Engineer: The target is a transmembrane protein from Paramecium: MINQYIEIIQQLRLIKIEQLLLQKLIYKLANQLRHFQEFRMLKKFNKQTTRIIQSCTQQIKENSLQGPEVIEQIEKTQSFLLTLSYIITGNIKRKLLIQFQLLTFGAISRIQACFDHIKNIINQMEQGKTSTNPQIIS

The starting design is a 79-residue minibinder: MKDFDDLSQDQKFSLFSQVDSIAESYQELKNHGDGKHKKDVIKALKKLIKIFEPYAKKSGNEILKFTVKVLKEMLKELQ

Co-folded model of the target and the binder:
Amino acid sequence: MINQYIEIIQQLRLIKIEQLLLQKLIYKLANQLRHFQEFRMLKKFNKQTTRIIQSCTQQIKENSLQGPEVIEQIEKTQSFLLTLSYIITGNIKRKLLIQFQLLTFGAISRIQACFDHIKNIINQMEQGKTSTNPQIIS
Amino acid sequence: MKDFDDLSQDQKFSLFSQVDSIAESYQELKNHGDGKHKKDVIKALKKLIKIFEPYAKKSGNEILKFTVKVLKEMLKELQ
């Protein structure tokens, strides 16, 4: 369990690094293309991601990780990332700065991989609880 | 062929590092103009499209489809 918590914290740090990169890239795209939709979805993603990082870190400190609830929050945040991807892709005629579109997809993909890894760790921990908690009866 | 989602985190990061490298090379090419680097970037783009396209076709991961779409547009712009 402690090794699993350490690994979750490491993934949250990677998410934070990629979140900051994504923010920089979206600001560059939005400023050059004068689009507000990217900013609004980025704000929602940033707010939710910050909330996950803070609450998950605090729950780990308290040894009270709420696995199913964290997974649900992660999946909502992953949906925001996918929506952001659609917004970025939605006008291929915006050929200017297409290299930054690729960089944003890289950052988004790495964040999604980190969230998937955290979900896998949490699922393993929940399976361990089922095996060691006889109160869970059909 | 394995699904993209079955790749390790390290393998996924490695693939998208190659995409990042191409995006940066494309930006350098646009800043400095034509030359031998343009041919190298085109070759690398074709290689990455060949790697990613099977993953994008097989996977439900929409970001892979977007990545291939932009790589193809980037290649079109250079040709």

How does it sit?

Analyst: All structures and binding outcomes here are computed, not measured. On the binder's first helix, Phe13 rests on target Arg110 and Cys114, Phe16 covers target Gly106 and Ser109, and Asp20 forms a salt bridge with target Arg110. Binder Val19, Ala23 and Tyr26 meet the target patch of Ile98, Gln99, Leu102 and Leu103. The third helix shares that patch and extends across target Phe105 to Tyr86.

Engineer: Is the E24N, I63V design an improvement over the start?

Analyst: No, it's a predicted step backward. Binder Asn24 gains a hydrogen bond to target Gln99, where glutamate had no steady contact, and Val63 trades target Ile108 for Phe105. However, binder Tyr26 and Met74 lose their packing against Gln99, which may outweigh the new bond. The start remains the working design.

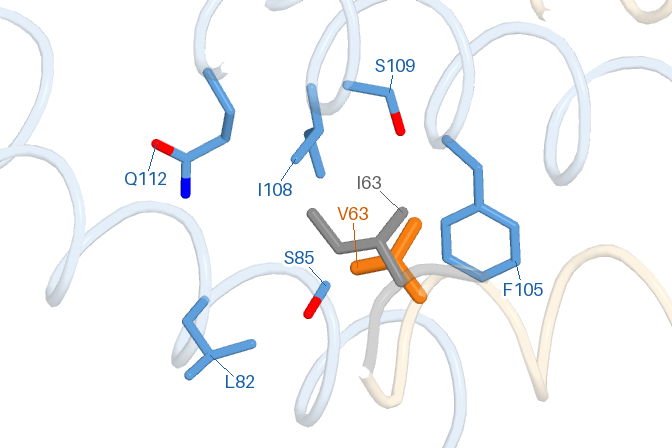
I63V near target Phe105 and Ile108, with the old side chain gray, the new one orange and target residues blue. Dashes in these pictures mark polar contacts in a single prediction; the discussion ignores those that don't recur across predictions.

Engineer: Would dropping F16H with A23R mean missing a better binder?

Analyst: No, drop it; predicted binding declines sharply, and no reliable pose emerges. Binder Ala23 sits against target Gln99, Leu102 and Leu103, where a long, charged arginine probably fits badly. Histidine also makes binder position 16 more polar, so either edit could be responsible.

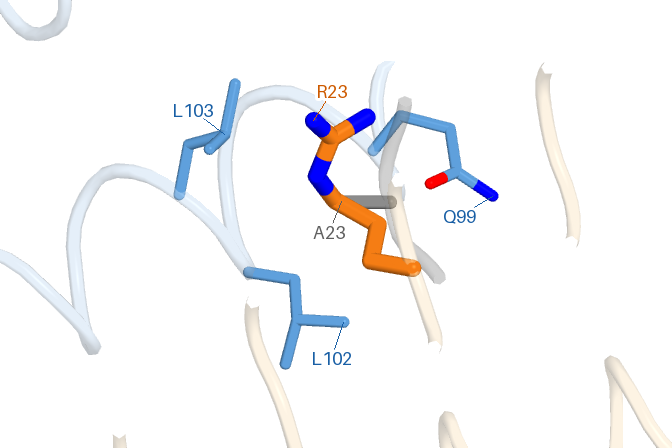
A23R beside target Gln99, Leu102 and Leu103.

Engineer: Does Y26W with E73Q represent an improvement?

Analyst: No, a predicted regression. Binder Gln73 settles against target Ile98, which glutamate only grazed. Binder Trp26 keeps Ile98 but loses tyrosine's contact with target Gln99, so the larger ring may fit less well.

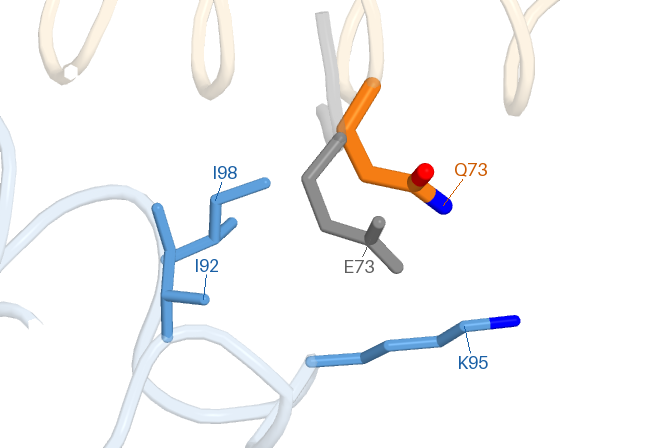
E73Q beside target Ile92, Lys95 and Ile98.

Engineer: Does A23S with Y26F push affinity up or down?

Analyst: Far down in the prediction, with no dependable placement of the binder. Both original residues touch target Gln99. Serine adds a hydroxyl near the target's leucines, while phenylalanine removes one from binder position 26, and their effects can't be separated.

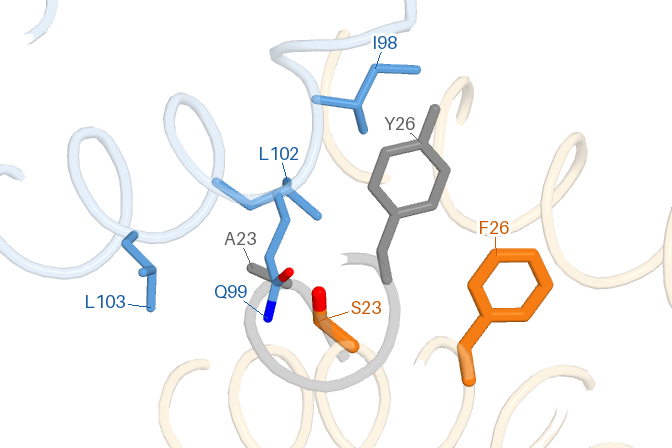
A23S and Y26F with target Ile98, Gln99, Leu102 and Leu103.

Engineer: Suppose I63V and L71M were present. Would this be a poorer binder?

Analyst: No, it's predicted to be a better one, and it becomes the working design. Binder Val63 keeps target Ile108 and adds Phe105, binder Met71 retains leucine's contact with target Leu102, and binder Val70 picks up target Ile92. The third helix may seat its hydrophobic face better, though neither edit earns the credit alone.

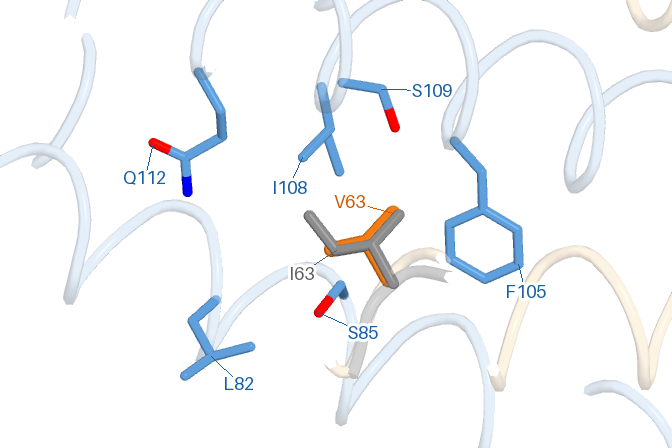
I63V among target Leu82, Ser85, Phe105 and Ile108.

Engineer: Briefly: F13E with E77W, and binding?

Analyst: They're predicted to impair it severely, leaving the pose uncertain. Glutamate replaces the binder ring that covers target Arg110 and Cys114, and tryptophan cannot make binder Glu77's salt bridge to target Lys95. Either loss could be costly.

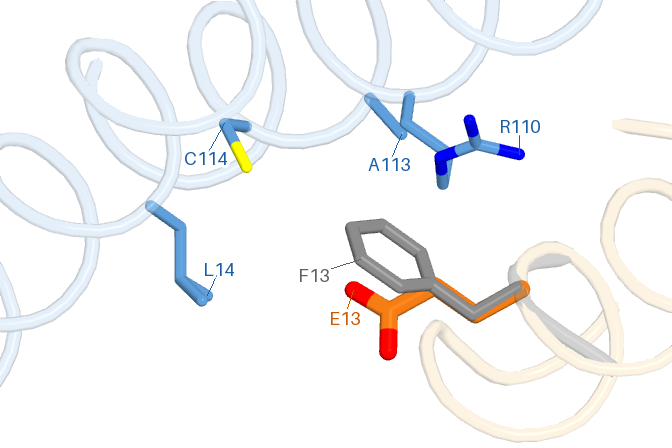
F13E laid onto the earlier design's pose, near target Leu14, Arg110 and Cys114.

Engineer: Is Q27N with F66M an improvement over the working design?

Analyst: No, it's predicted to be on par, so neither is carried forward. Binder Asn27 gives up target Phe100 but hydrogen-bonds to Gln99. Binder Met66 keeps target Thr89 and Phe105 while losing Ser85 and Tyr86. Gains and losses may cancel.

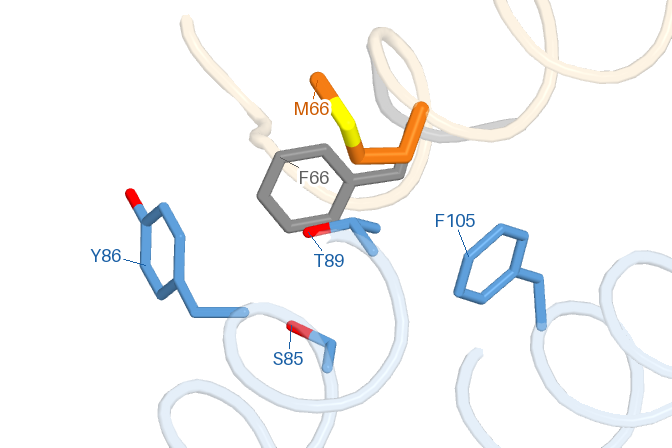
F66M beside target Ser85, Tyr86, Thr89 and Phe105.

Engineer: If I leave out E62Q with E73D, do I miss a better binder?

Analyst: No, it's expected to bind about the same, and the working design stands. Binder Gln62 leans on target Tyr86 just as glutamate does, suggesting that this contact needs no charge. Binder position 73 stays marginal with the shorter aspartate. Binder Lys69 and Val70 come away from target Ile92, apparently at little cost.

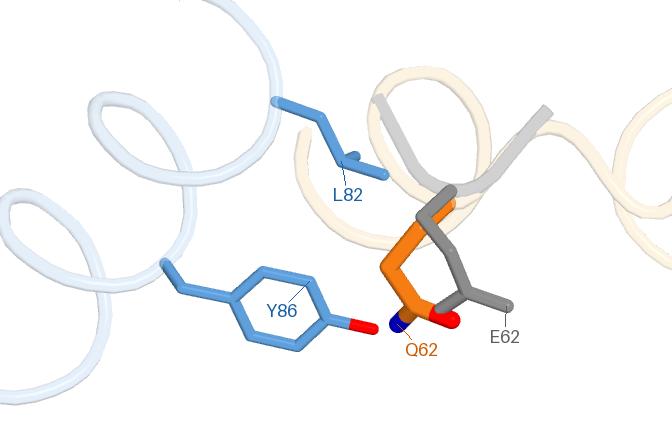
E62Q near target Leu82 and Tyr86.

Engineer: Does F16N with Q27V represent an improvement in binding?

Analyst: No, a large predicted regression, without a trustworthy pose. A small, polar asparagine probably cannot cover target Gly106 and Ser109 as phenylalanine does. Valine is also shorter and less comfortable in a helix than binder Gln27, which reaches target Gln99 and Phe100, so both may contribute.

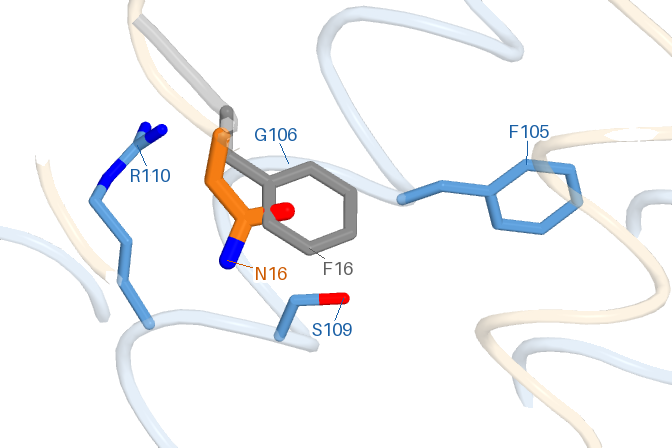
F16N facing target Phe105, Gly106, Ser109 and Arg110.

Engineer: Which way does A23V with M74Y move affinity?

Analyst: The computed affinity goes steeply down. Binder Val23 keeps alanine's partners, but Tyr74 only brushes target Gln99, whereas methionine nestles against Ile98, Gln99 and Leu102. Binder Tyr26 loses its hold on that patch too, and binder Gln9 shifts from target Gln11 to Ala113 and Asp116. The added bulk may prop the interface open.

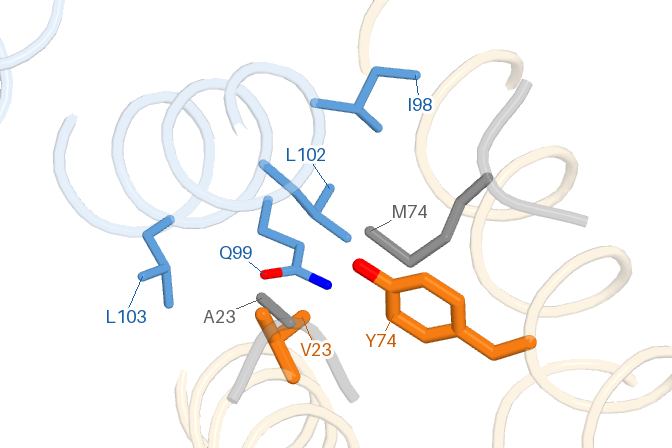
A23V and M74Y around target Ile98, Gln99, Leu102 and Leu103.

Engineer: With E24N and E62P in place, would it become a poorer binder?

Analyst: No, a better one by prediction, and both edits join the working design. Binder Pro62 keeps target Tyr86 and adds Leu82, while binder Asn24 merely skims target Leu103. Binder Lys69 and Val70 lose target Ile92. Proline is often tolerated at the start of a helix, and its nonpolar ring may suit these neighbours, but the pair also removes two negative charges, so the cause isn't isolated.

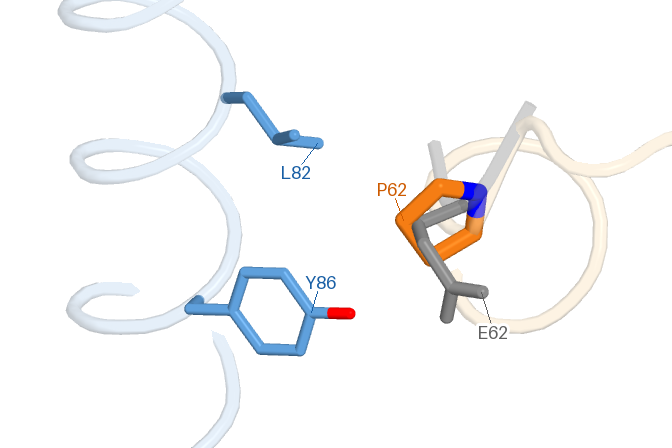
E62P next to target Leu82 and Tyr86.

Engineer: In short, what do Q9S and K69A do to binding?

Analyst: They greatly impair it in the model. Binder Ser9 exchanges glutamine's hydrogen bond to target Gln11 for bonds to the backbone of Ala113 and His117. Binder Ala69 removes a positive charge near target Arg110's fellow arginine, Arg94, and makes no lasting contact. Both look harmless or helpful, so the contacts don't explain the drop.

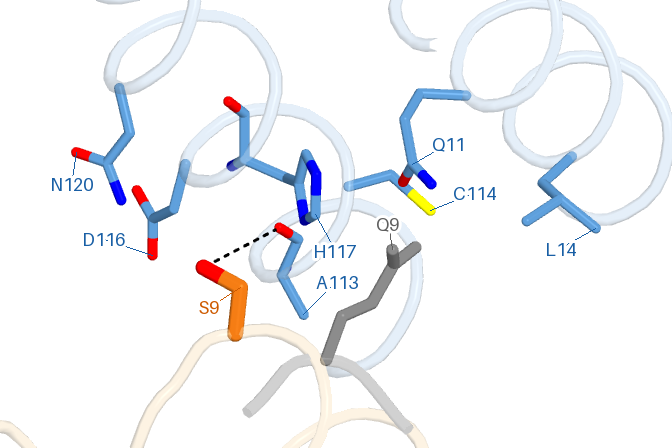
Q9S near target Gln11, Ala113 and His117.

Engineer: Is Q9T with F16W an improvement over the working design?

Analyst: No, it's a predicted step backward. Binder Trp16 keeps target Gly106 and Ser109 and adds Arg110, while binder Thr9 hydrogen-bonds to target His117 instead of Gln11. Serine gives up that same Gln11 bond, so glutamine's reach may matter.

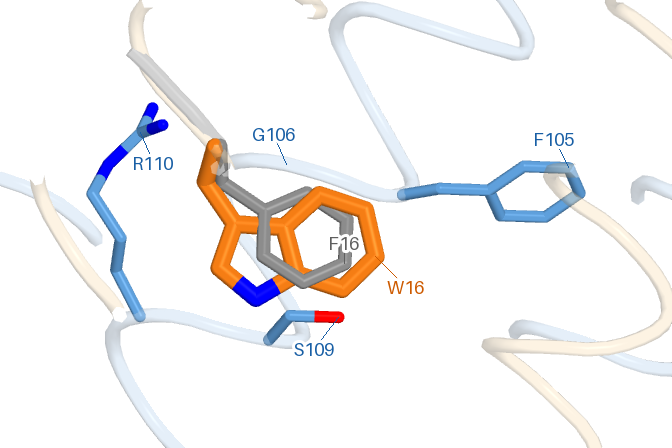
F16W over target Phe105, Gly106, Ser109 and Arg110.

Engineer: Would setting aside F13Y with F66M cost me a better binder?

Analyst: No, drop it; modelled binding declines. Binder Tyr13 keeps phenylalanine's partners, adds target Leu14 and hydrogen-bonds to target Glu18. Binder Met66 again loses target Ser85 and Tyr86, and binder Gln27 loses target Phe100. Similar losses come at no net cost in the Q27N design, so the new hydroxyl may be less welcome than its bond suggests.

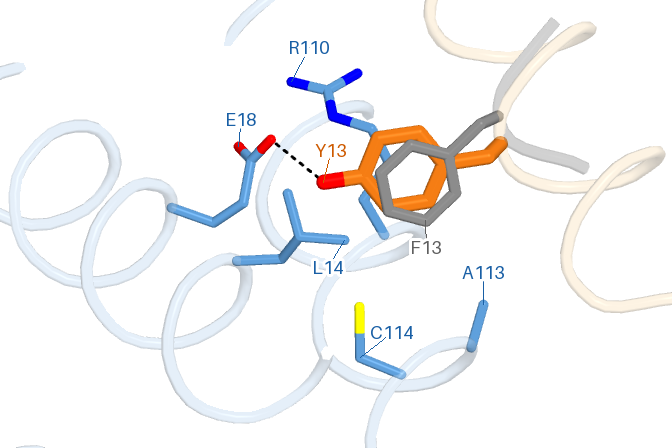
F13Y among target Leu14, Glu18, Arg110 and Cys114.

Engineer: Does F13M with F66Y represent an improvement?

Analyst: No, a computed regression. Binder Met13 holds target Arg110 but loses Cys114, and binder Tyr66 loses target Tyr86 while keeping Ser85, Thr89 and Phe105. Binder Gln9 and Phe16 gain contacts, but these may not make up for the thinner packing.

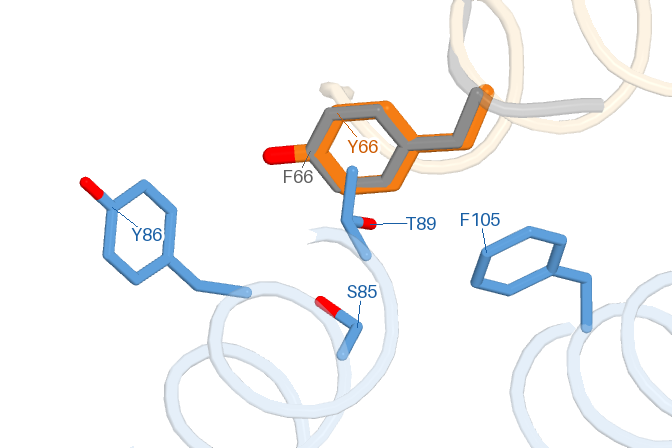
F66Y beside target Ser85, Tyr86, Thr89 and Phe105.

Engineer: Do A23R and Y26F send affinity up or down?

Analyst: Predicted affinity falls a long way, and the binder finds no convincing pose. Arginine probably crowds target Gln99, Leu102 and Leu103, where alanine fits. Yet Y26F, which removes a hydroxyl from the ring against target Ile98 and Gln99, also appears in an earlier steep decline and may share the blame.

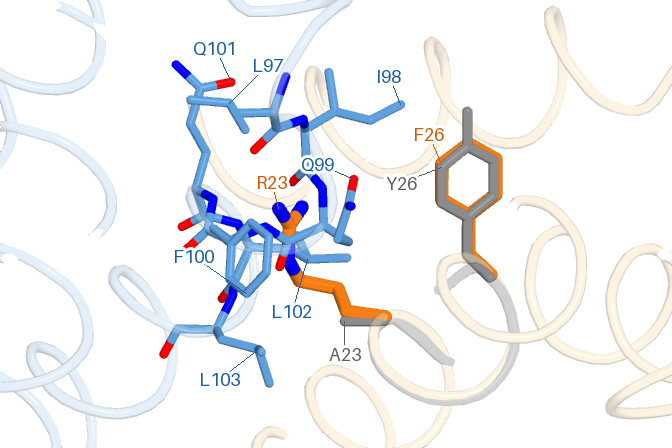
A23R and Y26F laid onto the earlier design's pose, by target Ile98, Gln99, Leu102 and Leu103.

Engineer: Suppose F16W and F66M were present. Would binding be poorer?

Analyst: No, it's predicted to be better, and this becomes the working design. Binder Trp16 extends from target Gly106 and Ser109 onto Phe105. Binder Met66 keeps target Thr89 and Phe105, trading Ser85 and Tyr86 for Arg94, and binder Pro62 gains target Thr89. Neither edit brings an improvement with its earlier partners, so the larger ring and the flexible methionine may complement each other around target Phe105.

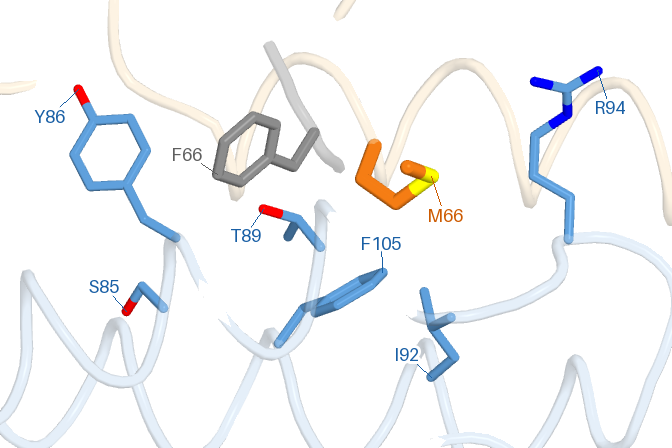
F66M with target Tyr86, Thr89, Arg94 and Phe105.

Engineer: Which design is best overall?

Analyst: The one carrying F16W, E24N, E62P, I63V, F66M and L71M, which has a confidently modelled interface and is predicted to bind far better than the start: MKDFDDLSQDQKFSLWSQVDSIANSYQELKNHGDGKHKKDVIKALKKLIKIFEPYAKKSGNPVLKMTVKVMKEMLKELQ

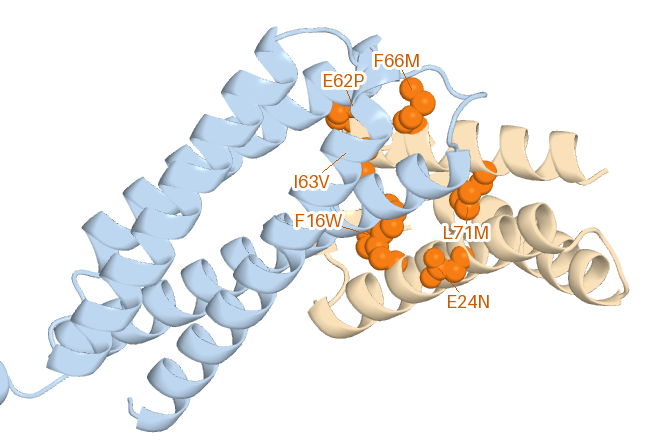
The final complex, with the target pale blue, the binder pale orange and side chains that differ from the start as orange spheres.

Engineer: What does this target want from a binder?

Analyst: The predictions favor a largely hydrophobic face built from two helices. Binder Trp16, Val63 and Met66 surround target Phe105, with the broad tryptophan ring covering Gly106, which has no side chain. Binder Val19, Val70, Met71 and Met74 supply nonpolar packing around target Leu102, beside a small Ala23, and binder Pro62 offers a compact ring to target Tyr86. Around that core, they favor keeping binder Phe13 on target Arg110 and Cys114, Tyr26 on target Ile98 and Gln99, acidic Asp20 paired with target Arg110, and Gln9 bonded to target Gln11.

They disfavor designs with bulk or polarity at binder position 23, polar side chains at 16, tyrosine at 74, or replacements at 9, 13 and 26, although every edit comes paired, so these are inferences. An extra hydrogen bond is no assurance of better predicted binding, especially when packing is lost alongside it.